A two-helix minibinder against ferredoxin-NADP reductase

The starting design is a 65-residue minibinder that lays two helices against a bacterial ferredoxin-NADP reductase. All structures and binding outcomes here come from computation, not measurement.

Target: MYKVLNKETVAPQVDALIVDAPYIASHAKAGNFIVLRIHEKGERIPLTIADSDLVKGTITLLFQKIGKTTEELGTLKKGDTIRDIAGPLGHDTPVKKYGHAVLVGGGIGSATLFPILKALKDRKNKVTVILGARNKGLLVWQDRFAEYADETILITDDGSSGKKGLVTEALKEVADSSKIDVVLAVGPIRMMQAVAELTRPSAIKTYVSLNPVMVEGTGMCGACRVSIAGKTKFACIDGPEFDAHDVDFEEIAHRLNFYKDEETESIEIFKKKKCKGKCKSKSKMKN

Starting design: MSRREREKEFLEDILSKLKTIFLDILYYKHHEVKDEEVSEVLYDILIELDAIIGKLKRFIKEKFR

This is the structural model for those sequences.
Amino acid sequence: MYKVLNKETVAPQVDALIVDAPYIASHAKAGNFIVLRIHEKGERIPLTIADSDLVKGTITLLFQKIGKTTEELGTLKKGDTIRDIAGPLGHDTPVKKYGHAVLVGGGIGSATLFPILKALKDRKNKVTVILGARNKGLLVWQDRFAEYADETILITDDGSSGKKGLVTEALKEVADSSKIDVVLAVGPIRMMQAVAELTRPSAIKTYVSLNPVMVEGTGMCGACRVSIAGKTKFACIDGPEFDAHDVDFEEIAHRLNFYKDEETESIEIFKKKKCKGKCKSKSKMKN
Amino acid sequence: MSRREREKEFLEDILSKLKTIFLDILYYKHHEVKDEEVSEVLYDILIELDAIIGKLKRFIKEKFR
């Protein structure tokens, strides 16, 4: 049993849970994840360890409320318990002294980058962080990133915060004005694909985290299967970080599009059941 | 409860148990295993379990849509 110590909404449909987990907090490394089950009959879902505090014995879990289990997770309050948490899991991010590291985060994927930022700074790297979202309200932890990064660049599709545009435009500007020794990107699949394509001609060492592929109900295999340099790999076993230039992003994008269609149907059925039992939900039912 | 509903519940229960076994093996391999040959066998088992889990999950979605 793992006690929830705090819950906070950090962006629309994005919550942060602080959980009492001393063992996991003391063993977690940058890039690690956990697998949790809320209750005995609940589904197991993987979540990135977005932060840990060795002194307090806590881990921080950020999640987007896009499925049944993450919606239920979002109903937990201080004092509630989570039945099972297995972790830390996954291979560690290859953190060493590179020189100049650039971190590119999109949406909830930024959560994975925060412990990586702290670990890179501990190794005396210069770290530039680029955070992207559709609008200002959807940026995640921009102030926390700015506390540790040497530079933080905010990009919004609509220009409501920082520069209007794409994270890849900001990355190109950084590449044109300074030497980049390593790039790490975590976010939407097409964003990570675009970062990989941008860095390929110059052979800039580029890693991506495929934690988004590990979300319960993604993919046809029922687990975190991915193609890396033409070989089948598994993000939960072999990753979650991979060489971005080896990832088959088209395969992943096609699998996730198929899953999104089925998730939309599942949410629609769930909303119908709530309406038959007298609609009490304040959730969005319009499309 | 209809026969269709009982069969769906049975398959979902089996799926849940398979995922539990997968996680237990993954945790042991990550944290406890020391022998390289045992680790390689556990990796192979995880691959087979992933395939079984994927097949069962897809069947349940298609059959009980």
């Amino acid at each position: 049993m793992y006690k929830v110590l705090n819950k906070e909404t950090v962006a629309p449909q994005v919550d942060a849970l602080i959980v009492d987990a001393p063992y996991i907090a003391s063993h977690a490394k940058a890039g690690n994840f956990i697998v949790l089950r809320i209750h005995e009959k609940g589904e197991r879902i993987p979540l990135t360890i977005a932060d840990s505090d060795l002194v307090k014995g806590t881990i921080t879990l950020l999640f987007q409320k896009i499925g049944k289990t993450t919606e239920e997770l979002g109903t937990l309050k201080k004092g509630d318990t989570i039945r099972d948490i297995a972790g830390p899991l996954g291979h560690d991010t290859p953190v060493k002294k590179y020189g100049h590291a650039v971190l590119v985060g999109g949406g909830i994927g930024s959560a994975t980058l925060f412990p990586i930022l702290k670990a890179l700074k501990d190794r005396k790297n210069k770290v530039t962080v680029i955070l992207g979202a559709r609008n200002k309200g959807l940026l995640v932890w921009q102030d926390r990133f700015a506390e540790y990064a040497d530079e933080t660049i905010l990009i919004t599709d609509d220009g409501s915060s920082g520069k209007k545009g794409l994270v890849t435009e900001a990355l190109k500007e950084v590449a044109d004005s300074s030497k980049i020794d390593v790039v790490l990107a975590v976010g939407p699949i097409r964003m990570m694909q675009a970062v990989a394509e941008l860095t390929r001609p110059s052979a800039i060492k580029t890693y991506v985290s495929l934690n988004p592929v590990m979300v319960e109900g993604t993919g046809m295999c029922g687990a975190c299967r991915v193609s890396i340099a033409g070989k089948t790999k598994f993000a939960c076993i072999d990753g979650p970080e991979f060489d971005a230039h080896d990832v088959d992003f088209e395969e992943i994008a096609h699998r996730l599009n198929f899953y999104k269609d089925e998730e939309t149907e599942s949410i629609e059925i769930f909303k119908k059941k709530k309406c038959k039992g007298k609609c009490k939900s304040k959730s969005k039912m319009k499309n | 409860m209809s026969r269709r509903e009982r069969e769906k519940e049975f398959l979902e229960d089996i799926l849940s148990k398979l995922k539990t076994i997968f996680l237990d093996i993954l945790y042991y391999k990550h944290h406890e295993v020391k022998d390289e040959e045992v680790s390689e066998v556990l990796y192979d088992i995880l691959i087979e379990l992933d395939a079984i889990i994927g097949k069962l999950k897809r069947f349940i979605k298609e059959k009980f849509r």

The binder's first helix runs from the target's Glu43 and Arg44, across Val35 and Ala86, to the loop around Pro88. Its second helix covers the target's Phe234 and Asp238, and both helices meet on target Ile237. Each trial is compared with the reference, the best design so far, which is initially this one.

Trial 1 makes the swaps F22L/Y43F. Binder Phe22 rests on target Cys236 and Ile237, while binder Tyr43 touches Ile237 and hydrogen-bonds to Asp238. Checked in silico, the pair looks like a large downgrade. No reliable pose emerges; reduced packing, the missing hydroxyl or both could be responsible.

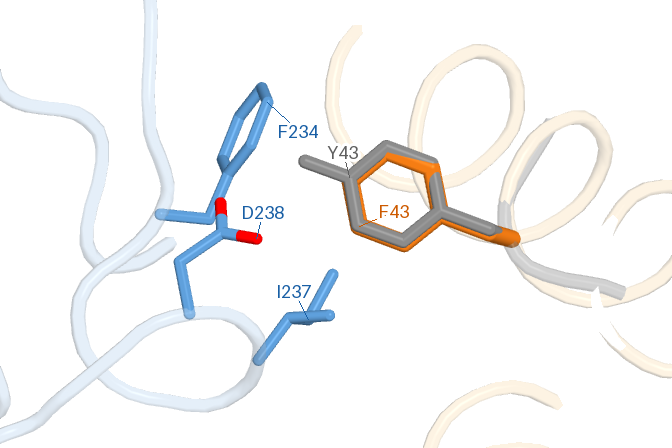
Y43F laid onto the reference pose, with the old side chain gray, the new one orange, and target Phe234, Ile237 and Asp238 blue. The close-ups each come from a single predicted structure, whose polar contacts are dashed; the discussion ignores those that don't recur across predictions.

Trial 2, D50L, replaces a binder carboxylate lying against target Phe234 with a hydrocarbon. Following this swap, the design is predicted to bind less tightly. Leucine ordinarily suits an aromatic neighbour, and without a dependable pose the result is unexplained.

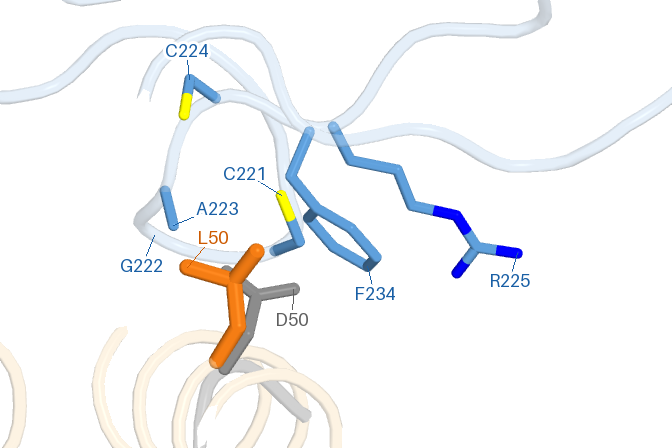
D50L laid onto the reference pose near target Cys221, Arg225 and Phe234.

Trial 3, Y43D/R58Y, changes the tyrosine on target Ile237 and Asp238 and an arginine with no steady partner. Introduced into the reference, the pair produces a large predicted loss in binding. The binder's placement is uncertain. Aspartate may forfeit ring packing and repel Asp238, though its effect is not isolated.

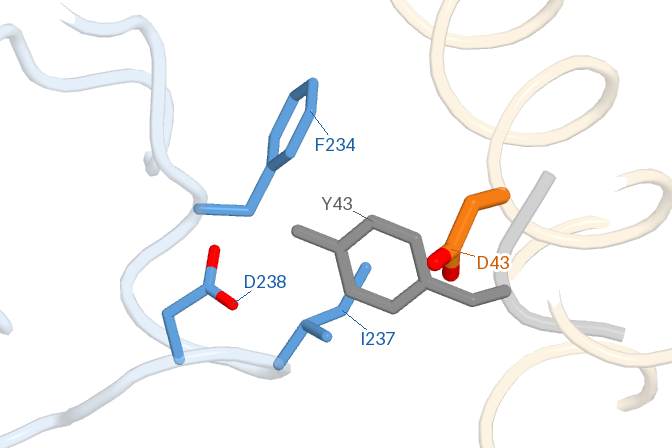
Y43D beside target Phe234, Ile237 and Asp238.

Trial 4, L23F/G54M, enlarges a leucine on target Val35 and Ala86 and a glycine that grazes Cys221 and Gly222. In silico this looks like a wash, and the reference stays. Binder Phe23 meets target Val35, Arg44 and Met220, binder Met54 reaches Gly222 and Tyr259, and binder Asp50 gains a salt bridge to Arg225. New contacts evidently need not improve an interface.

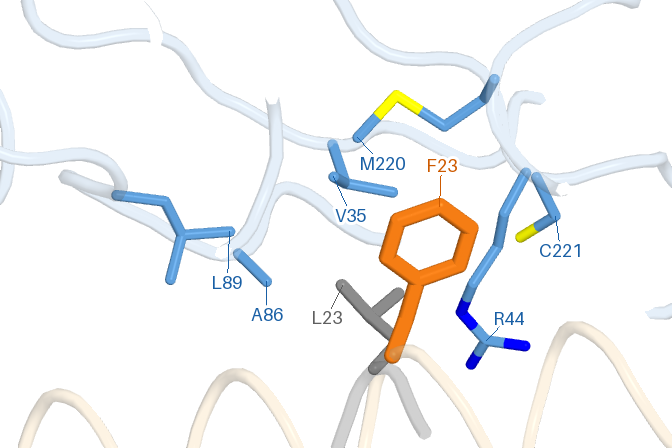
L23F among target Val35, Arg44, Ala86 and Met220.

Trial 5, Y27R/D50L, replaces the tyrosine covering target Ala86 and Gly87 and the aspartate on Phe234. The variant is expected to bind less tightly. It finds no convincing pose, and since D50L alone also does worse, the arginine's share is unclear.

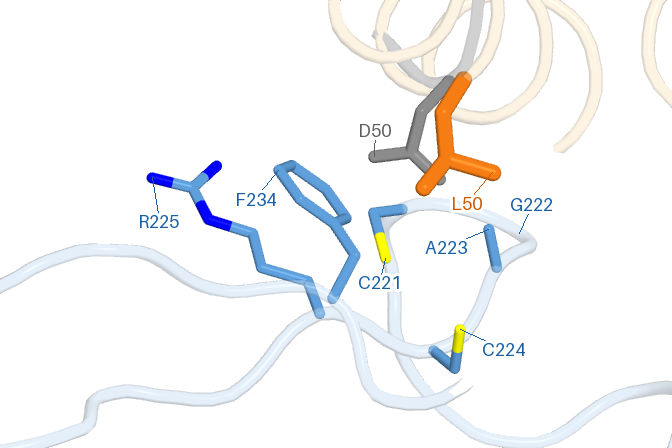
D50L superimposed on the reference pose beside target Gly222, Arg225 and Phe234.

Trial 6 applies F22L alone, removing the ring that touches target Cys236 and Ile237. The swap produces a loss in predicted binding. No trustworthy contacts can be read, but leucine probably fills this nonpolar patch less fully. The greater loss in trial 1 suggests that the hydroxyl of binder Tyr43 also matters.

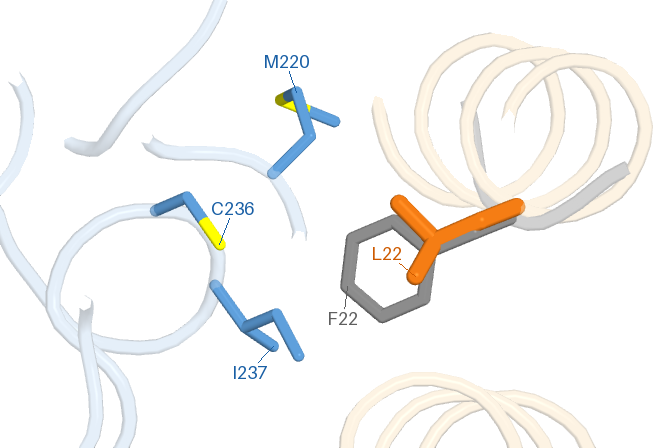
F22L near target Met220, Cys236 and Ile237.

Trial 7, L46V, shortens another binder side chain touching target Ile237. By computation it is a large downgrade, with no well-defined pose. Valine may fall short of Ile237, and its branching near the backbone is less favorable in a helix.

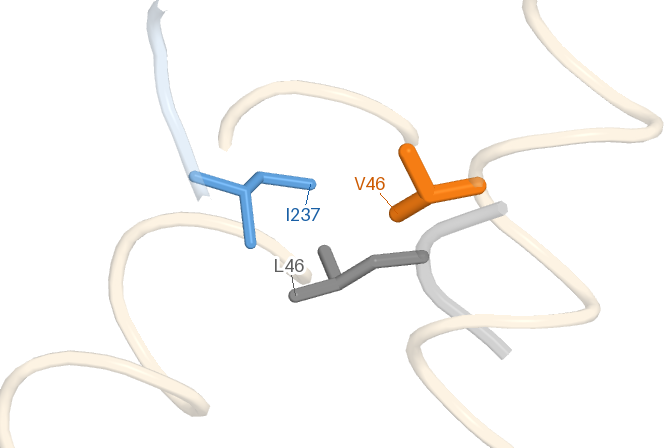
L46V opposite target Ile237.

Trial 8, L23H/K61M, alters the leucine on target Val35 and Ala86 and a lysine salt-bridged to Glu262. Following these swaps, modelled binding is weaker and the pose unresolved. A polar ring on a nonpolar patch is one plausible cause, the loss of the lysine's charge another.

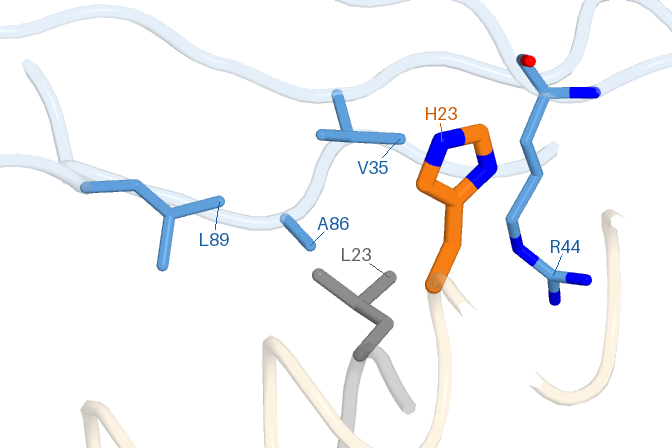
L23H near target Val35, Arg44, Ala86 and Leu89.

Trial 9, K61Y, changes only that partner of target Glu262. It produces no net change in predicted binding and is not kept. Binder Tyr61 leans on target Glu262 and Ser266, while binder Lys19 loses its bridge to Glu43. The charge at position 61 appears dispensable, which casts suspicion on the histidine in trial 8.

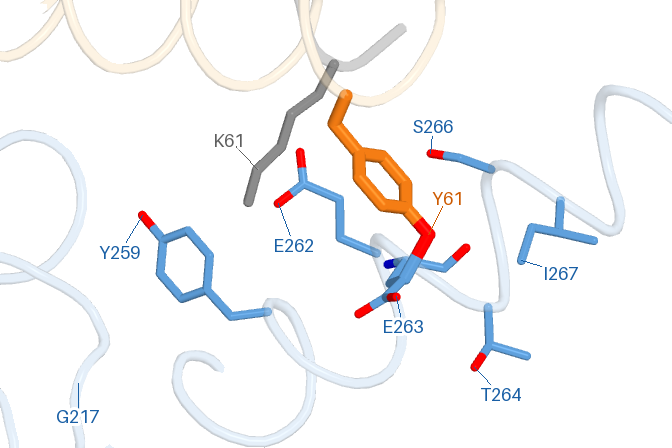
K61Y beside target Glu262 and Ser266.

Trial 10, T20W/H30Y, replaces a threonine hydrogen-bonded to target Arg44 and a histidine against Leu89 and Gly90. Checked in silico, it looks like a downgrade. The binder cannot be placed reliably; either larger ring might crowd the interface, and the threonine hydroxyl is gone.

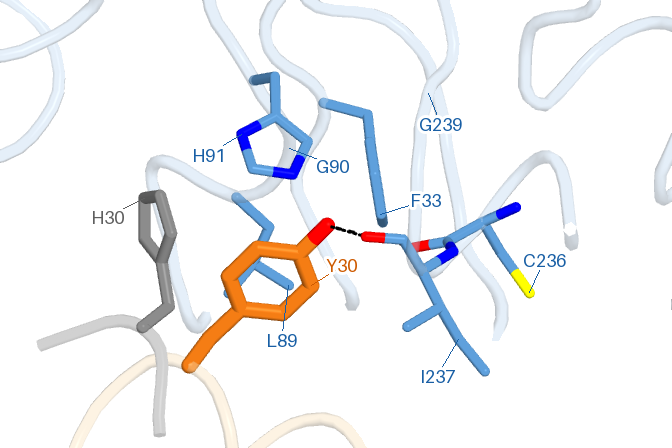
H30Y near target Leu89, Gly90, His91 and Ile237.

Trial 11, L46Y/R58N, changes the leucine on target Ile237 and the arginine without a lasting contact. The variant is predicted to hold the target less tightly, and its pose is doubtful. Together with trial 7, this suggests a space fitted to leucine, although R58N may contribute.

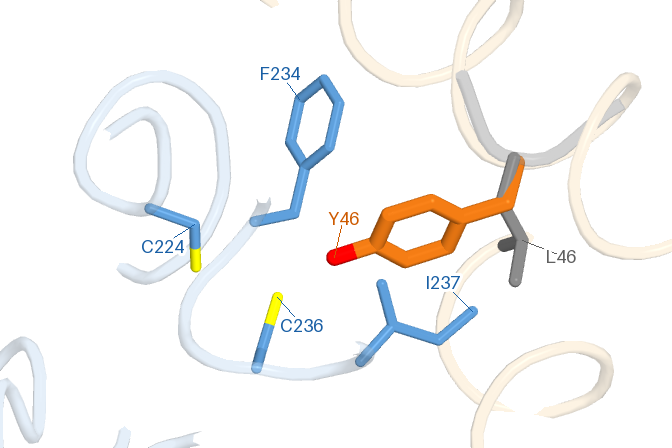
L46Y among target Cys224, Phe234, Cys236 and Ile237.

Trial 12, K19E/I53V, reverses the charge of a lysine paired with target Glu43 and trims an isoleucine on Gly222. Introduced together, the swaps produce a large predicted gain, and the variant becomes the reference. Binder Glu19 lies along target Arg44 and forms a salt bridge with it, while binder Val53 touches Cys221. Binder Ser16 gains hydrogen bonds to target Arg37 and Arg44, though binder Thr20 no longer packs against Arg44. This polar network is a likely source of the gain, but neither swap is tested alone.

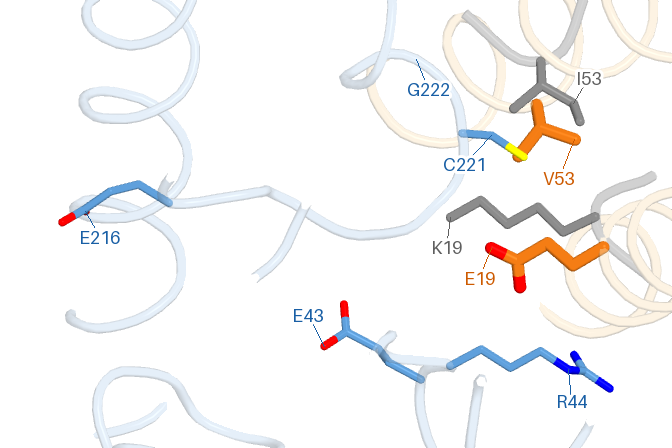
K19E/I53V with target Glu43, Arg44, Cys221 and Gly222.

Trial 13, H31N, replaces a histidine hydrogen-bonded to the backbone of target Pro88. In silico it looks like an upgrade, and it is carried forward. Binder Asn31 keeps the bond, while binder Arg65 loses a salt bridge to target Glu265. A compact amide may fit the loop more easily, but the contacts do not explain the gain.

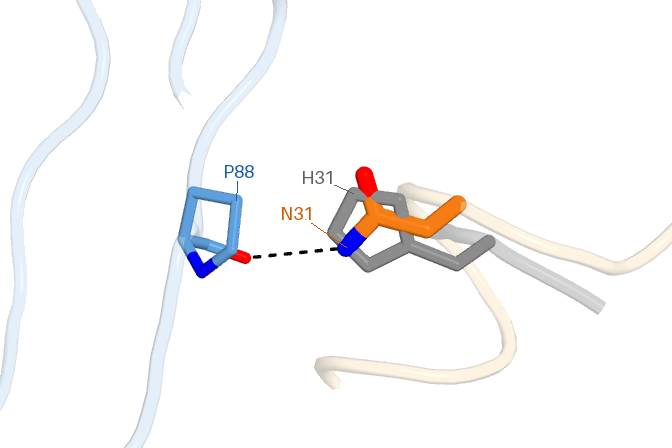
H31N beside target Pro88.

Trial 14, L23M/K57D, alters the leucine now touching target Val35, Ala86 and Met220 and a lysine that brushes Met220 and Cys221. Following these swaps, the design is expected to bind far less tightly, and neither is kept. The binder shifts, its Met23 trading target Met220 for Arg44, and its Ser16 and Thr20 each losing a hydrogen bond to Arg44. Binder Asp57, Asp13 and Lys8 sit near like charges on target Glu43, Glu40 and Lys273, respectively. Repulsion and a disturbed network probably both count, though either swap could cause the shift.

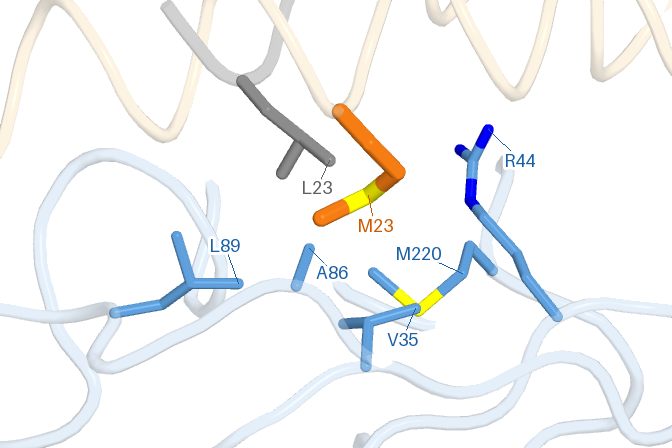
L23M among target Val35, Arg44, Ala86 and Met220.

Trial 15, I47V, trims a binder side chain resting on target Phe234. It leaves predicted binding about level, so the reference stands. Valine still reaches the ring, suggesting that the extra methyl group adds little.

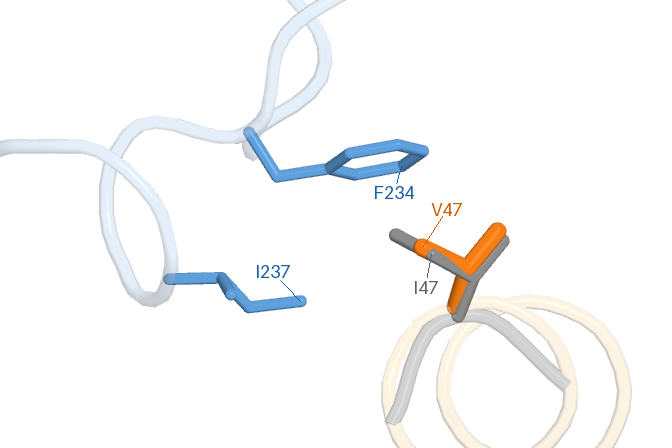
I47V near target Phe234 and Ile237.

Trial 16, I47V/D50L, joins that trim to replacement of the aspartate, which now touches target Cys221 and Phe234 and hydrogen-bonds to the Gly222 backbone. Checked in silico, the pair looks like an upgrade and is kept. Binder Val47 stays on Phe234, and binder Leu50 nestles among target Met220, Cys221, Phe234 and Cys236. Since I47V alone is neutral, the leucine's nonpolar packing probably supplies the gain. Yet D50L does worse in trials 2 and 5, so its value seems to depend on the swaps adopted since, or on the neighbouring valine.

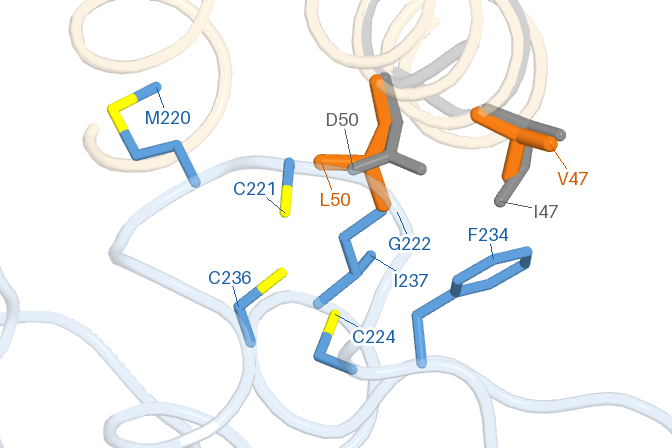
I47V/D50L with target Met220, Cys221, Phe234 and Cys236.

The best design overall carries K19E/H31N/I47V/D50L/I53V. Its interface is confidently modelled, and it is predicted to bind far better than the start.

Best design: MSRREREKEFLEDILSKLETIFLDILYYKHNEVKDEEVSEVLYDILVELLAIVGKLKRFIKEKFR

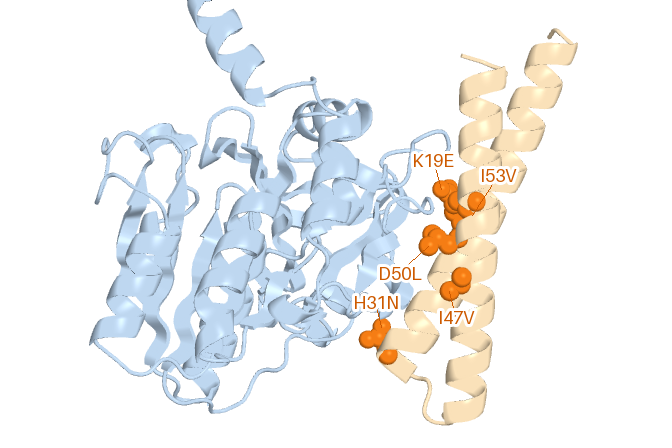
The whole complex, with the target pale blue, the binder pale orange and side chains that differ from the start as orange spheres.

Against this target, the predictions favor a closely fitted nonpolar core. Binder Phe22, Leu26, Tyr43 and Leu46 surround target Ile237, with the tyrosine also hydrogen-bonding to Asp238. Binder Leu23 covers target Val35 and Ala86, and valine or isoleucine at position 47 meets Phe234. Leucine at 50 extends this core, but is favored only alongside the other retained swaps.

Around the core, the predictions favor polar partners: an acid at binder position 19 and hydroxyls at 16 and 20 for target Arg44, and a small amide at 31 for the Pro88 backbone. They disfavor shrinking binder residues 22 or 46 and, on the evidence of paired swaps, giving up Tyr43, putting histidine at 23, enlarging 20 and 30 together, or placing an acid at 57 near target Glu43.